Student: The target is a DUF4383 domain-containing protein from Natrialbaceae.

Target sequence: MSFTEIRLDEHQSSNRQPSKTQTIVRKFGAFMLSIGILGFVGPAVWGNDNDGFVNIEPGLFLGEFAINGRHSVLHVLVGLLGLQASRDPEAARQYMGFGTLFFGTFAAIGWREFGFERGVHMIGGFALDVWSNVAHTLLAAFSFLTAIKPDSQ

Starting minibinder sequence: EYSDKELFINLFKFFVGDGFDPDNDEFLDFLKDLAKTYKNIDDEEEFLKDVLEELKENPKYELFYELIKKIAEKNGSIAVELLKIIFFVVLR

Computed backbone of the complex, before any changes:
């Protein structure tokens, strides 16, 4: 069996299984969607006056980072786009490119507007804090590295 | 009817488990049909009312209905935003 035949066999096999990028994007999409949905769940969002099952007010997701209704809507959008993009290896890579710009922009705005100032800040109708800045920075870096990494190499 | 704890647990299972699987053509087809039927309603109150009534008629997706209904009780605009984003994604 020649090297060419071995590469063709590998290529046909990988066409039936999701690429590593597709798998990463599917898990990332599910994670983001979960945060988005759970961001509407009152018991999951702390530090506000909401006492009902559904929360749309600014607060801290599990006490850790800022979230509100509109922020949760964006997590649902990003999550659903990820799940959908995971069906195609090229779409999955483009999604990670989009994620780089998306999370990078949110991180840049948050660091510029309030930096390390403690507390929940309302920027453009979105609840943000220092920990969300850290998370968005890490997500942008992760998305960038995933977007530029060759699947076959 | 669901208690808050039951709704939380079942929403988590529905979205993180096998419920919202991109390979689940049945749910995606339902969402596509819903989006095509209601995307052109300009009045937000009418849009929300009609979509909620359609969701209520399908017990297979009761958790999705309960989530949207409870969000709408707090703020109808946020519920409309959420539905419109979902429709945008599934029609893409």
């Amino acid at each position: 069996m020649s090297f060419t035949e071995i590469r063709l066999d590998e290529h046909q096999s990988s066409n039936r299984q999701p690429s590593k990028t597709q798998t990463i994007v599917r898990k990332f999409g599910a994670f983001m969607l979960s945060i988005g949905i759970l961001g509407f769940v009152g018991p999951a969002v702390w530090g506000n006056d909401n006492d009902g099952f559904v929360n749309i007010e600014p607060g801290l997701f599990l006490g850790e980072f800022a979230i509100n209704g509109r922020h949760s809507v964006l997590h649902v959008l990003v999550g659903l786009l990820g799940l959908q993009a995971s069906r195609d290896p090229e779409a999955a890579r483009q999604y990670m490119g989009f994620g780089t710009l998306f999370f990078g922009t949110f991180a840049a705005i948050g660091w510029r507007e309030f930096g390390f100032e403690r507390g929940v800040h309302m920027i453009g109708g979105f609840a943000l804090d220092v920990w969300s800045n850290v998370a968005h920075t890490l997500l942008a870096a992760f998305s960038f590295l995933t977007a530029i990494k060759p699947d076959s190499q | 009817e669901y208690s808050d704890k039951e709704l939380f647990i079942n929403l988590f299972k529905f979205f993180v488990g096998d419920g919202f699987d991109p390979d689940n053509d049945e749910f995606l087809d339902f969402l596509k049909d819903l989006a095509k039927t209601y995307k052109n309603i300009d009045d937000e109150e009418e849009f929300l009312k009609d979509v909620l009534e359609e969701l209520k008629e399908n017990p297979k997706y009761e958790l999705f209905y309960e989530l949207i209904k409870k969000i709408a009780e707090k703020n109808g605009s946020i519920a409309v935003e959420l539905l419109k984003i979902i429709f945008f994604v599934v029609l893409r």

How does this 92-residue binder sit?

Tutor: Every structure and outcome here is a prediction, with no measured affinity behind it. The interface is mostly nonpolar. The binder's helix 1 lies against target L33, I37, L38, V41 and F53. Helix 4 meets target I37, F40, F53, V54 and I56, while helix 5 runs from target F40 and V73 to L81. Binder D23, D25 and E81 form salt bridges with target R26, R87 and R70, respectively.

Student: The first candidate changes the binder's F to N at position 8 and I to V at position 86. How does it fare?

Tutor: It ranks lower, so the starting design stays the current lead. In helix 1, N8 keeps target V41 and adds P43 and F53; in helix 5, V86 still meets target L80. A polar amide may suit that greasy patch poorly, though the smaller valine could also contribute.

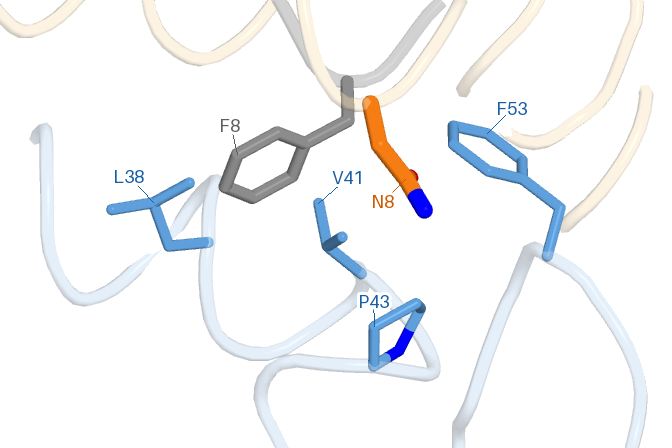
F to N at position 8 near target L38, V41, P43 and F53, with the old side chain gray, the new one orange and target residues blue. In every panel, a dashed line is a polar contact in that particular model; the text counts only contacts that most of the models share.

Student: What about I to F at position 78 and I to L at position 85?

Tutor: This candidate ranks far higher and becomes the current lead. Both positions are in helix 5. Where I78 touched only target F40, F78 also reaches I56, G69 and V73. Binder L85 keeps target L77 but gives up V73, and binder L31 gains target L80. The broad, nonpolar ring plausibly fills its site better, although neither change is tested alone.

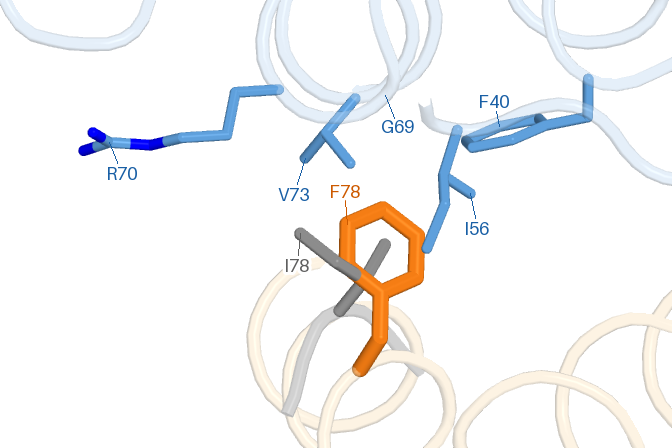
I to F at position 78, with target F40, I56, G69 and V73.

Student: And F to Y at position 78 with L to V at position 85?

Tutor: That ranks far lower than the current lead. Y78 holds target I56 and G69 but loses F40 and V73, while V85 touches target V73 and L77. Binder L28 and L31 lose target Q84 and L80, respectively. Tyrosine's hydroxyl may be awkward to bury here, but the valine could share the blame.

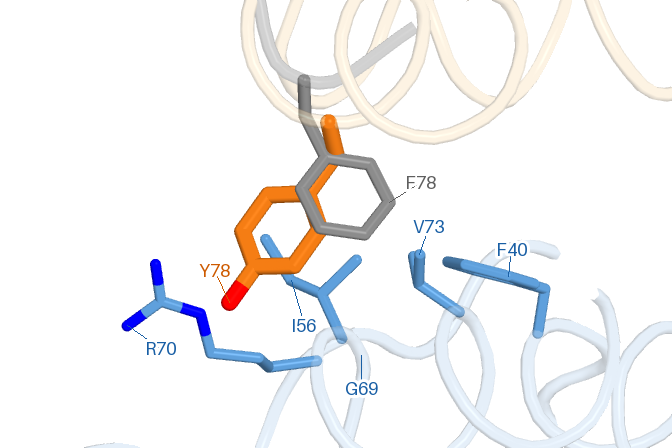
F to Y at position 78, with target F40, I56, G69 and V73.

Student: What comes of G to I at position 19 and E to K at position 54?

Tutor: The pair ranks higher, and both changes join the current lead. G19, in helix 1, had no stable partner; I19 rests against target A30 and L33 and makes a backbone hydrogen bond to R26. Binder D21 and N24 also gain backbone bonds to that arginine, while binder F20 shifts from target L33 and L83 to F31. Position 54, in helix 3, stays off the interface, so isoleucine seems the likelier cause, perhaps by adding nonpolar surface and settling the adjoining loop.

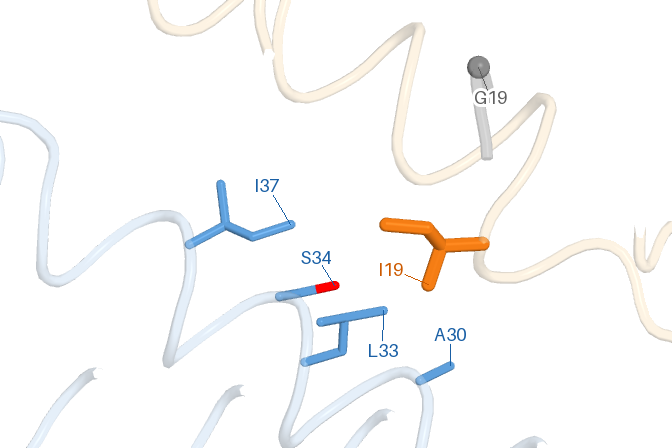
G to I at position 19 near target A30, L33, S34 and I37, with the old binder laid onto the new pose.

Student: How about E to D at position 44 and F to I at position 88?

Tutor: It ranks about the same, and neither change is kept. These positions, in helices 3 and 5, make no lasting contact with the target before or after.

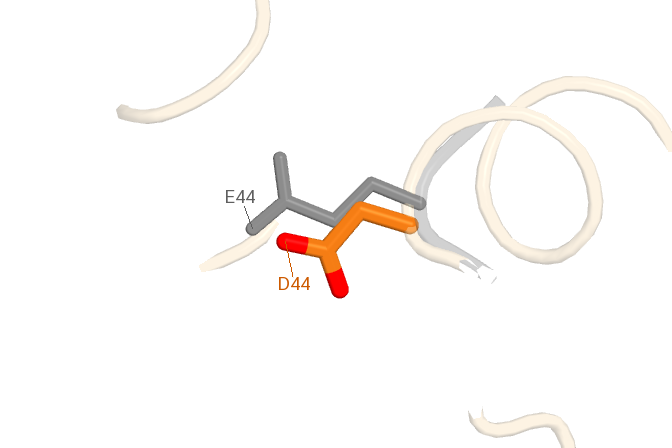
E to D at position 44, with no target residue close enough to draw.

Student: Suppose we take I to P at position 19 and F to L at position 78?

Tutor: The candidate ranks far lower. P19 keeps target A30 and the bond to R26 but loses L33. L78 retains only target I56, letting go of F40, G69 and V73. Leucine probably cannot span the site as the ring does, and proline may also strain helix 1.

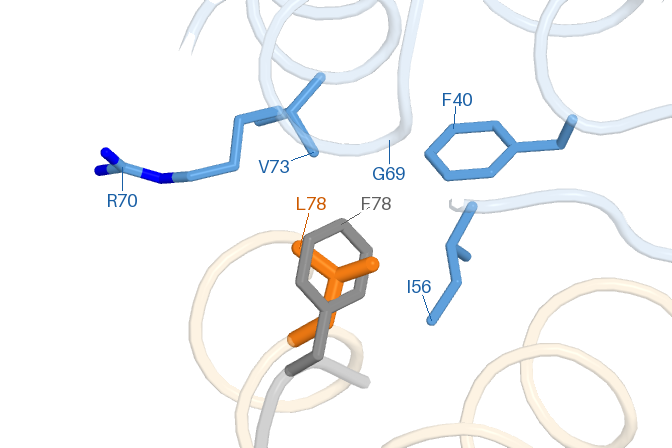
F to L at position 78, with target F40, I56, G69 and V73.

Student: What happens with F to K at position 12 and R to N at position 92?

Tutor: This one ranks lower. Position 12, in helix 1, has no steady partner either way, and the terminal residue 92 only grazes target Q84 in both forms. Binder F20 loses target F31, but the contacts at the changed positions don't explain the drop.

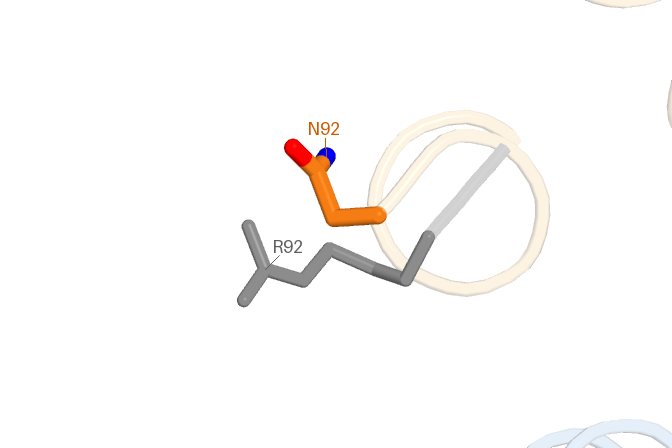
R to N at position 92, with no target residue within drawing range.

Student: And E to K at position 62, again with R to N at position 92?

Tutor: Together they rank far lower. Position 62, in helix 4, remains away from the target, and N92 brushes target Q84 as arginine did. Binder F20 loses target F31, and binder L67 loses target F53. The charge reversal might disturb the binder itself, but the size of the fall is largely unexplained.

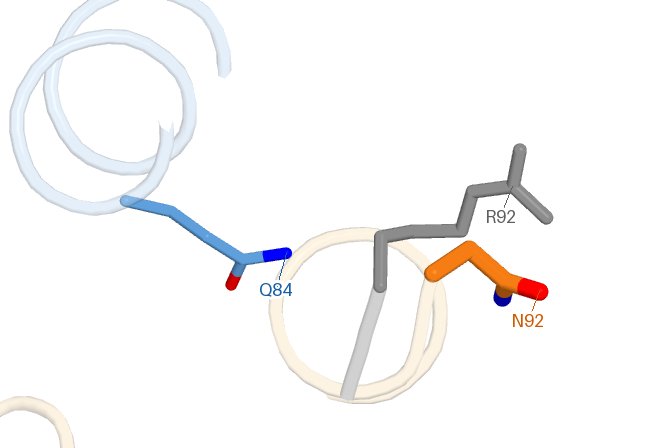
R to N at position 92, beside target Q84.

Student: What of L to G at position 91 with R to N at position 92?

Tutor: It ranks lower. Neither residue at 91 engages the target, and N92 loses the faint touch on target Q84. Glycine could fray the end of helix 5. These three candidates share N92, which casts suspicion on it without isolating it.

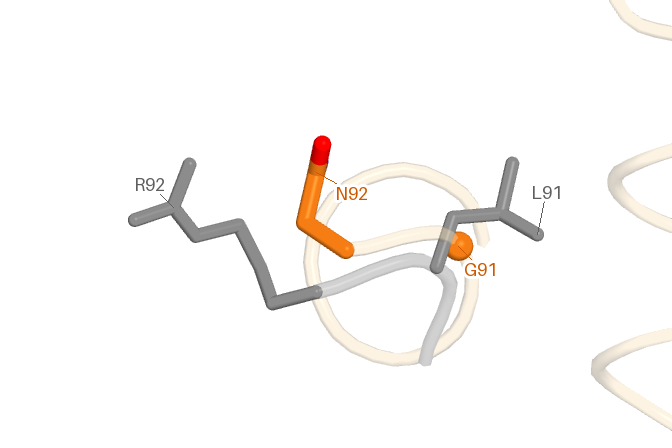
R to N at position 92 and L to G at position 91, with no target residue near enough to show.

Student: How do N to G at position 24 and K to R at position 84 fare?

Tutor: They rank lower than the current lead. In the loop, G24 loses the backbone bond to target R26, and binder I19 loses both its own bond and its contact with target L33. Position 84, in helix 5, has no regular partner either way. Glycine's flexibility may loosen the loop around the arginine.

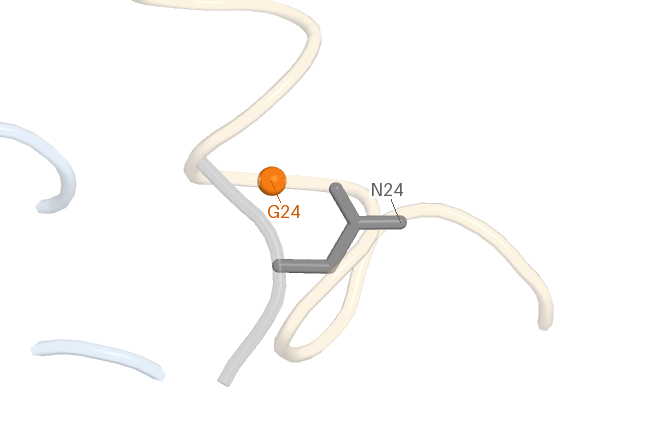
N to G at position 24, with the old binder laid onto the new pose and no target residue close enough to draw.

Student: And N to G at position 24 with N to D at position 58?

Tutor: That combination ranks far lower. G24 now only skims target R26, binder I19 again loses its bond there, and binder L67 leaves target F53. Loop position 58 is off the interface before and after. A looser grip on the arginine fits, though the contacts don't clearly account for the steeper drop.

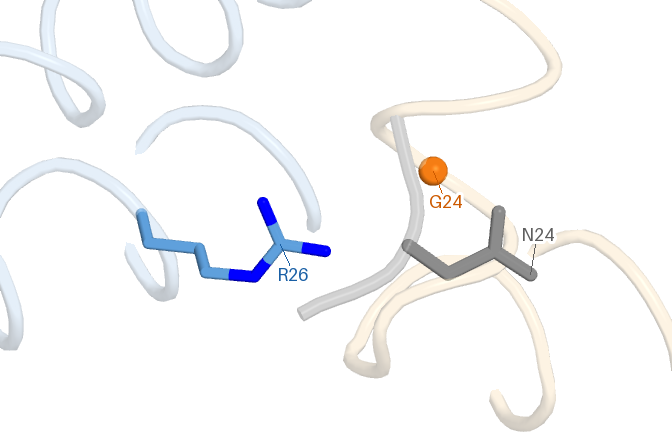
N to G at position 24 near target R26, with the old binder laid onto the new pose.

Student: What about L to R at position 67 and K to L at position 74?

Tutor: This candidate ranks far lower and cannot be placed reliably on the target. In the current lead's helix 4, L67 lies against target F53, while K74 hydrogen-bonds to target N50 and leans on V54 and I56. The changes put charge at a nonpolar contact and remove a hydrogen-bond donor; either could matter.

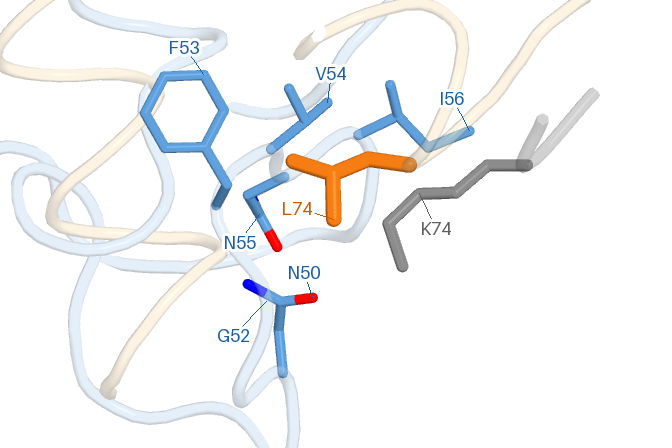
K to L at position 74 near target N50, F53, V54 and I56, with the candidate laid onto the earlier design's pose.

Student: Then L to N at position 31 and K to M at position 32?

Tutor: It ranks far lower, with no dependable bound arrangement. In helix 2, L31 covered target L80, and K32 sat near the like-charged target R87. Removing that repulsion would be expected to help, so I suspect the polar asparagine, which is also a poor helix former.

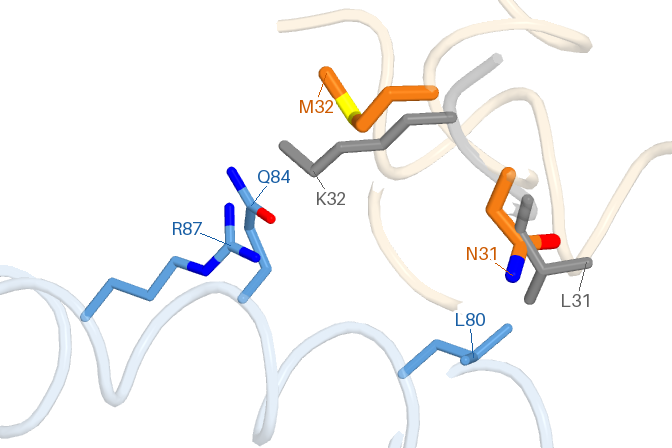
K to M at position 32 and L to N at position 31 near target L80, Q84 and R87, with the candidate laid onto the earlier design's pose.

Student: What follows from F to L at position 14 and N to A at position 24?

Tutor: The result ranks lower. In helix 1, F14 grazed target I37, and L14 grazes both that residue and S34. A24 trades the backbone bond to target R26 for contact with L83, while binder I19 loses its bond to the same arginine and binder F15 loses target I37. With alanine as with glycine, the loop seems to need asparagine to keep its shape.

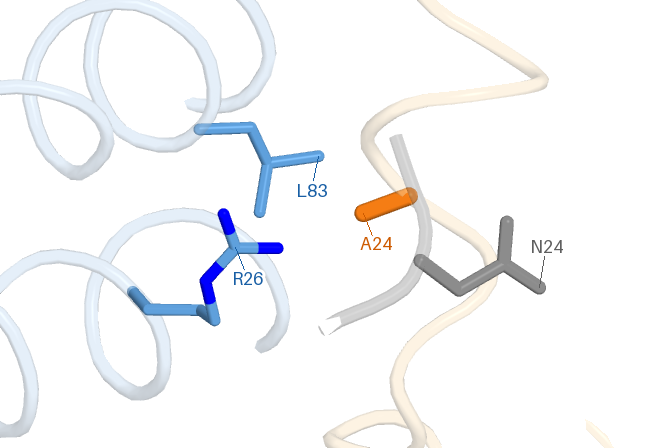
N to A at position 24 near target R26 and L83, with the old binder laid onto the new pose.

Student: How about L to M at position 28 and F to Y at position 78?

Tutor: The pair ranks far lower. In helix 2, M28 keeps target L83 and Q84 and adds L80. Y78 keeps all of phenylalanine's partners and even hydrogen-bonds to the backbone of target G69 and R70. Meanwhile, binder F15 loses target S34 and L38. The local contacts don't explain the fall; perhaps the new bonds fail to repay the cost of stripping water from the hydroxyl.

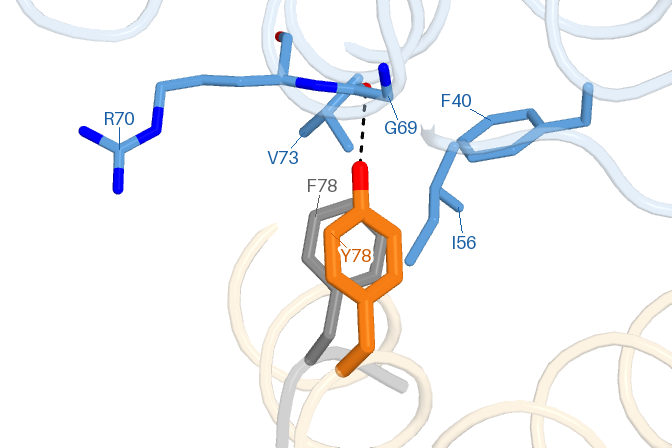
F to Y at position 78, with target F40, I56, G69, R70 and V73.

Student: And L to Q at position 31 with F to D at position 78?

Tutor: That ranks far lower, and its placement is uncertain. L31 covered target L80, and F78 spanned target F40, I56, G69 and V73. An amide and a charged carboxylate probably suit those water-avoiding surfaces badly.

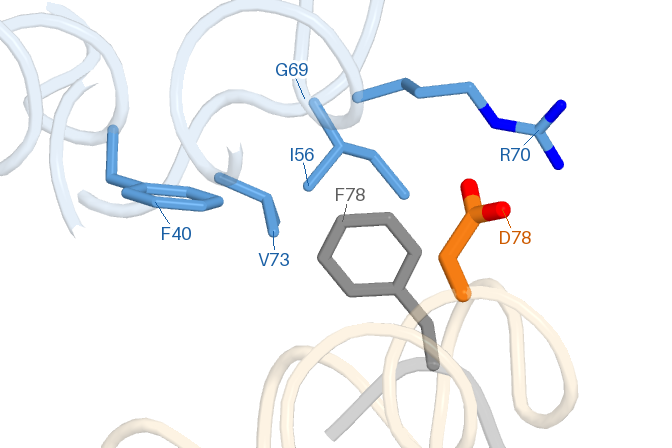
F to D at position 78, with target F40, I56, G69 and V73.

Student: What do L to K at position 28 and L to E at position 67 do?

Tutor: They rank far lower, leaving no trustworthy pose to inspect. L28 rested on target L83 and Q84, and L67 on target F53. Charged groups prefer to stay hydrated, which likely works against packing at either site.

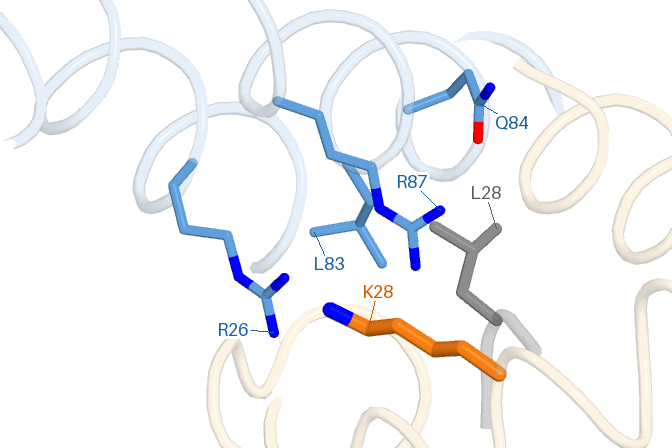
L to K at position 28 near target R26, L83, Q84 and R87, with the candidate laid onto the earlier design's pose.

Student: What about D to A at position 21 and V to L at position 89?

Tutor: This candidate ranks far lower. In helix 5, L89 meets target L77, L80 and L81 just as valine did. In the loop, A21 loses its backbone bond to target R26, as do binder I19 and N24. Aspartate may help shape that loop, though leucine's extra bulk could also shift the binder.

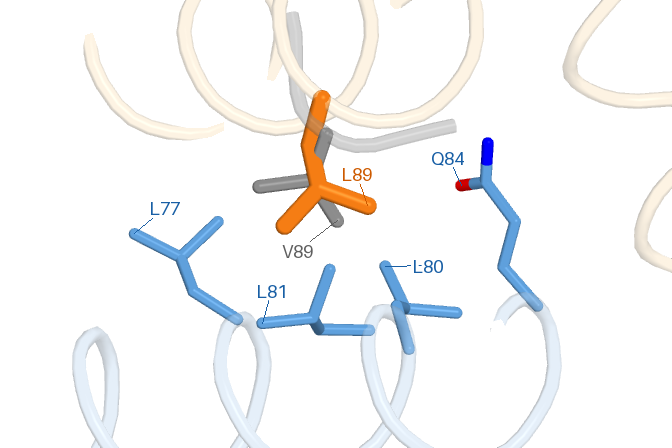
V to L at position 89, with target L77, L80, L81 and Q84.

Student: Which design is best overall?

Tutor: The fourth candidate, which ranks far higher than the start and has a confidently predicted interface. It carries G to I at position 19, E to K at position 54, I to F at position 78 and I to L at position 85.

Final sequence: EYSDKELFINLFKFFVGDIFDPDNDEFLDFLKDLAKTYKNIDDEEEFLKDVLEKLKENPKYELFYELIKKIAEKNGSFAVELLKLIFFVVLR

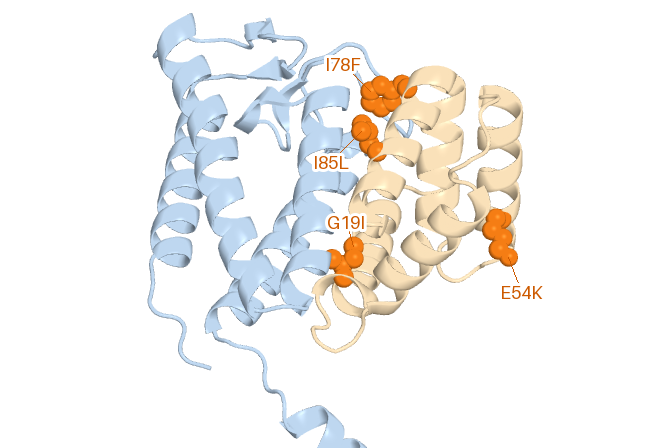
The whole final complex, with the target pale blue, the binder pale orange and side chains that differ from the start as orange spheres.

Student: So what does this target want from a binder?

Tutor: The predictions favor broad nonpolar coverage. That means phenylalanine at binder position 78, spanning target F40, I56, G69 and V73, and isoleucine at 19 against target A30 and L33. They favor leucines at binder 28, 31 and 67, with aliphatic residues at 85, 86 and 89 along the target's leucine-rich helix. The best design also keeps binder F8, F15 and F20 against the target.

Among polar contacts, they favor binder D21 and N24 in a loop whose backbone holds target R26. The best design retains binder K74 at target N50, and binder D25 and D29 opposite target R87.

Because the changes come in pairs, each preference is an inference. With that caution, the predictions argue against tyrosine or smaller residues at 78, polar or charged replacements at the nonpolar contacts, and glycine or alanine in that loop, even when new contacts appear.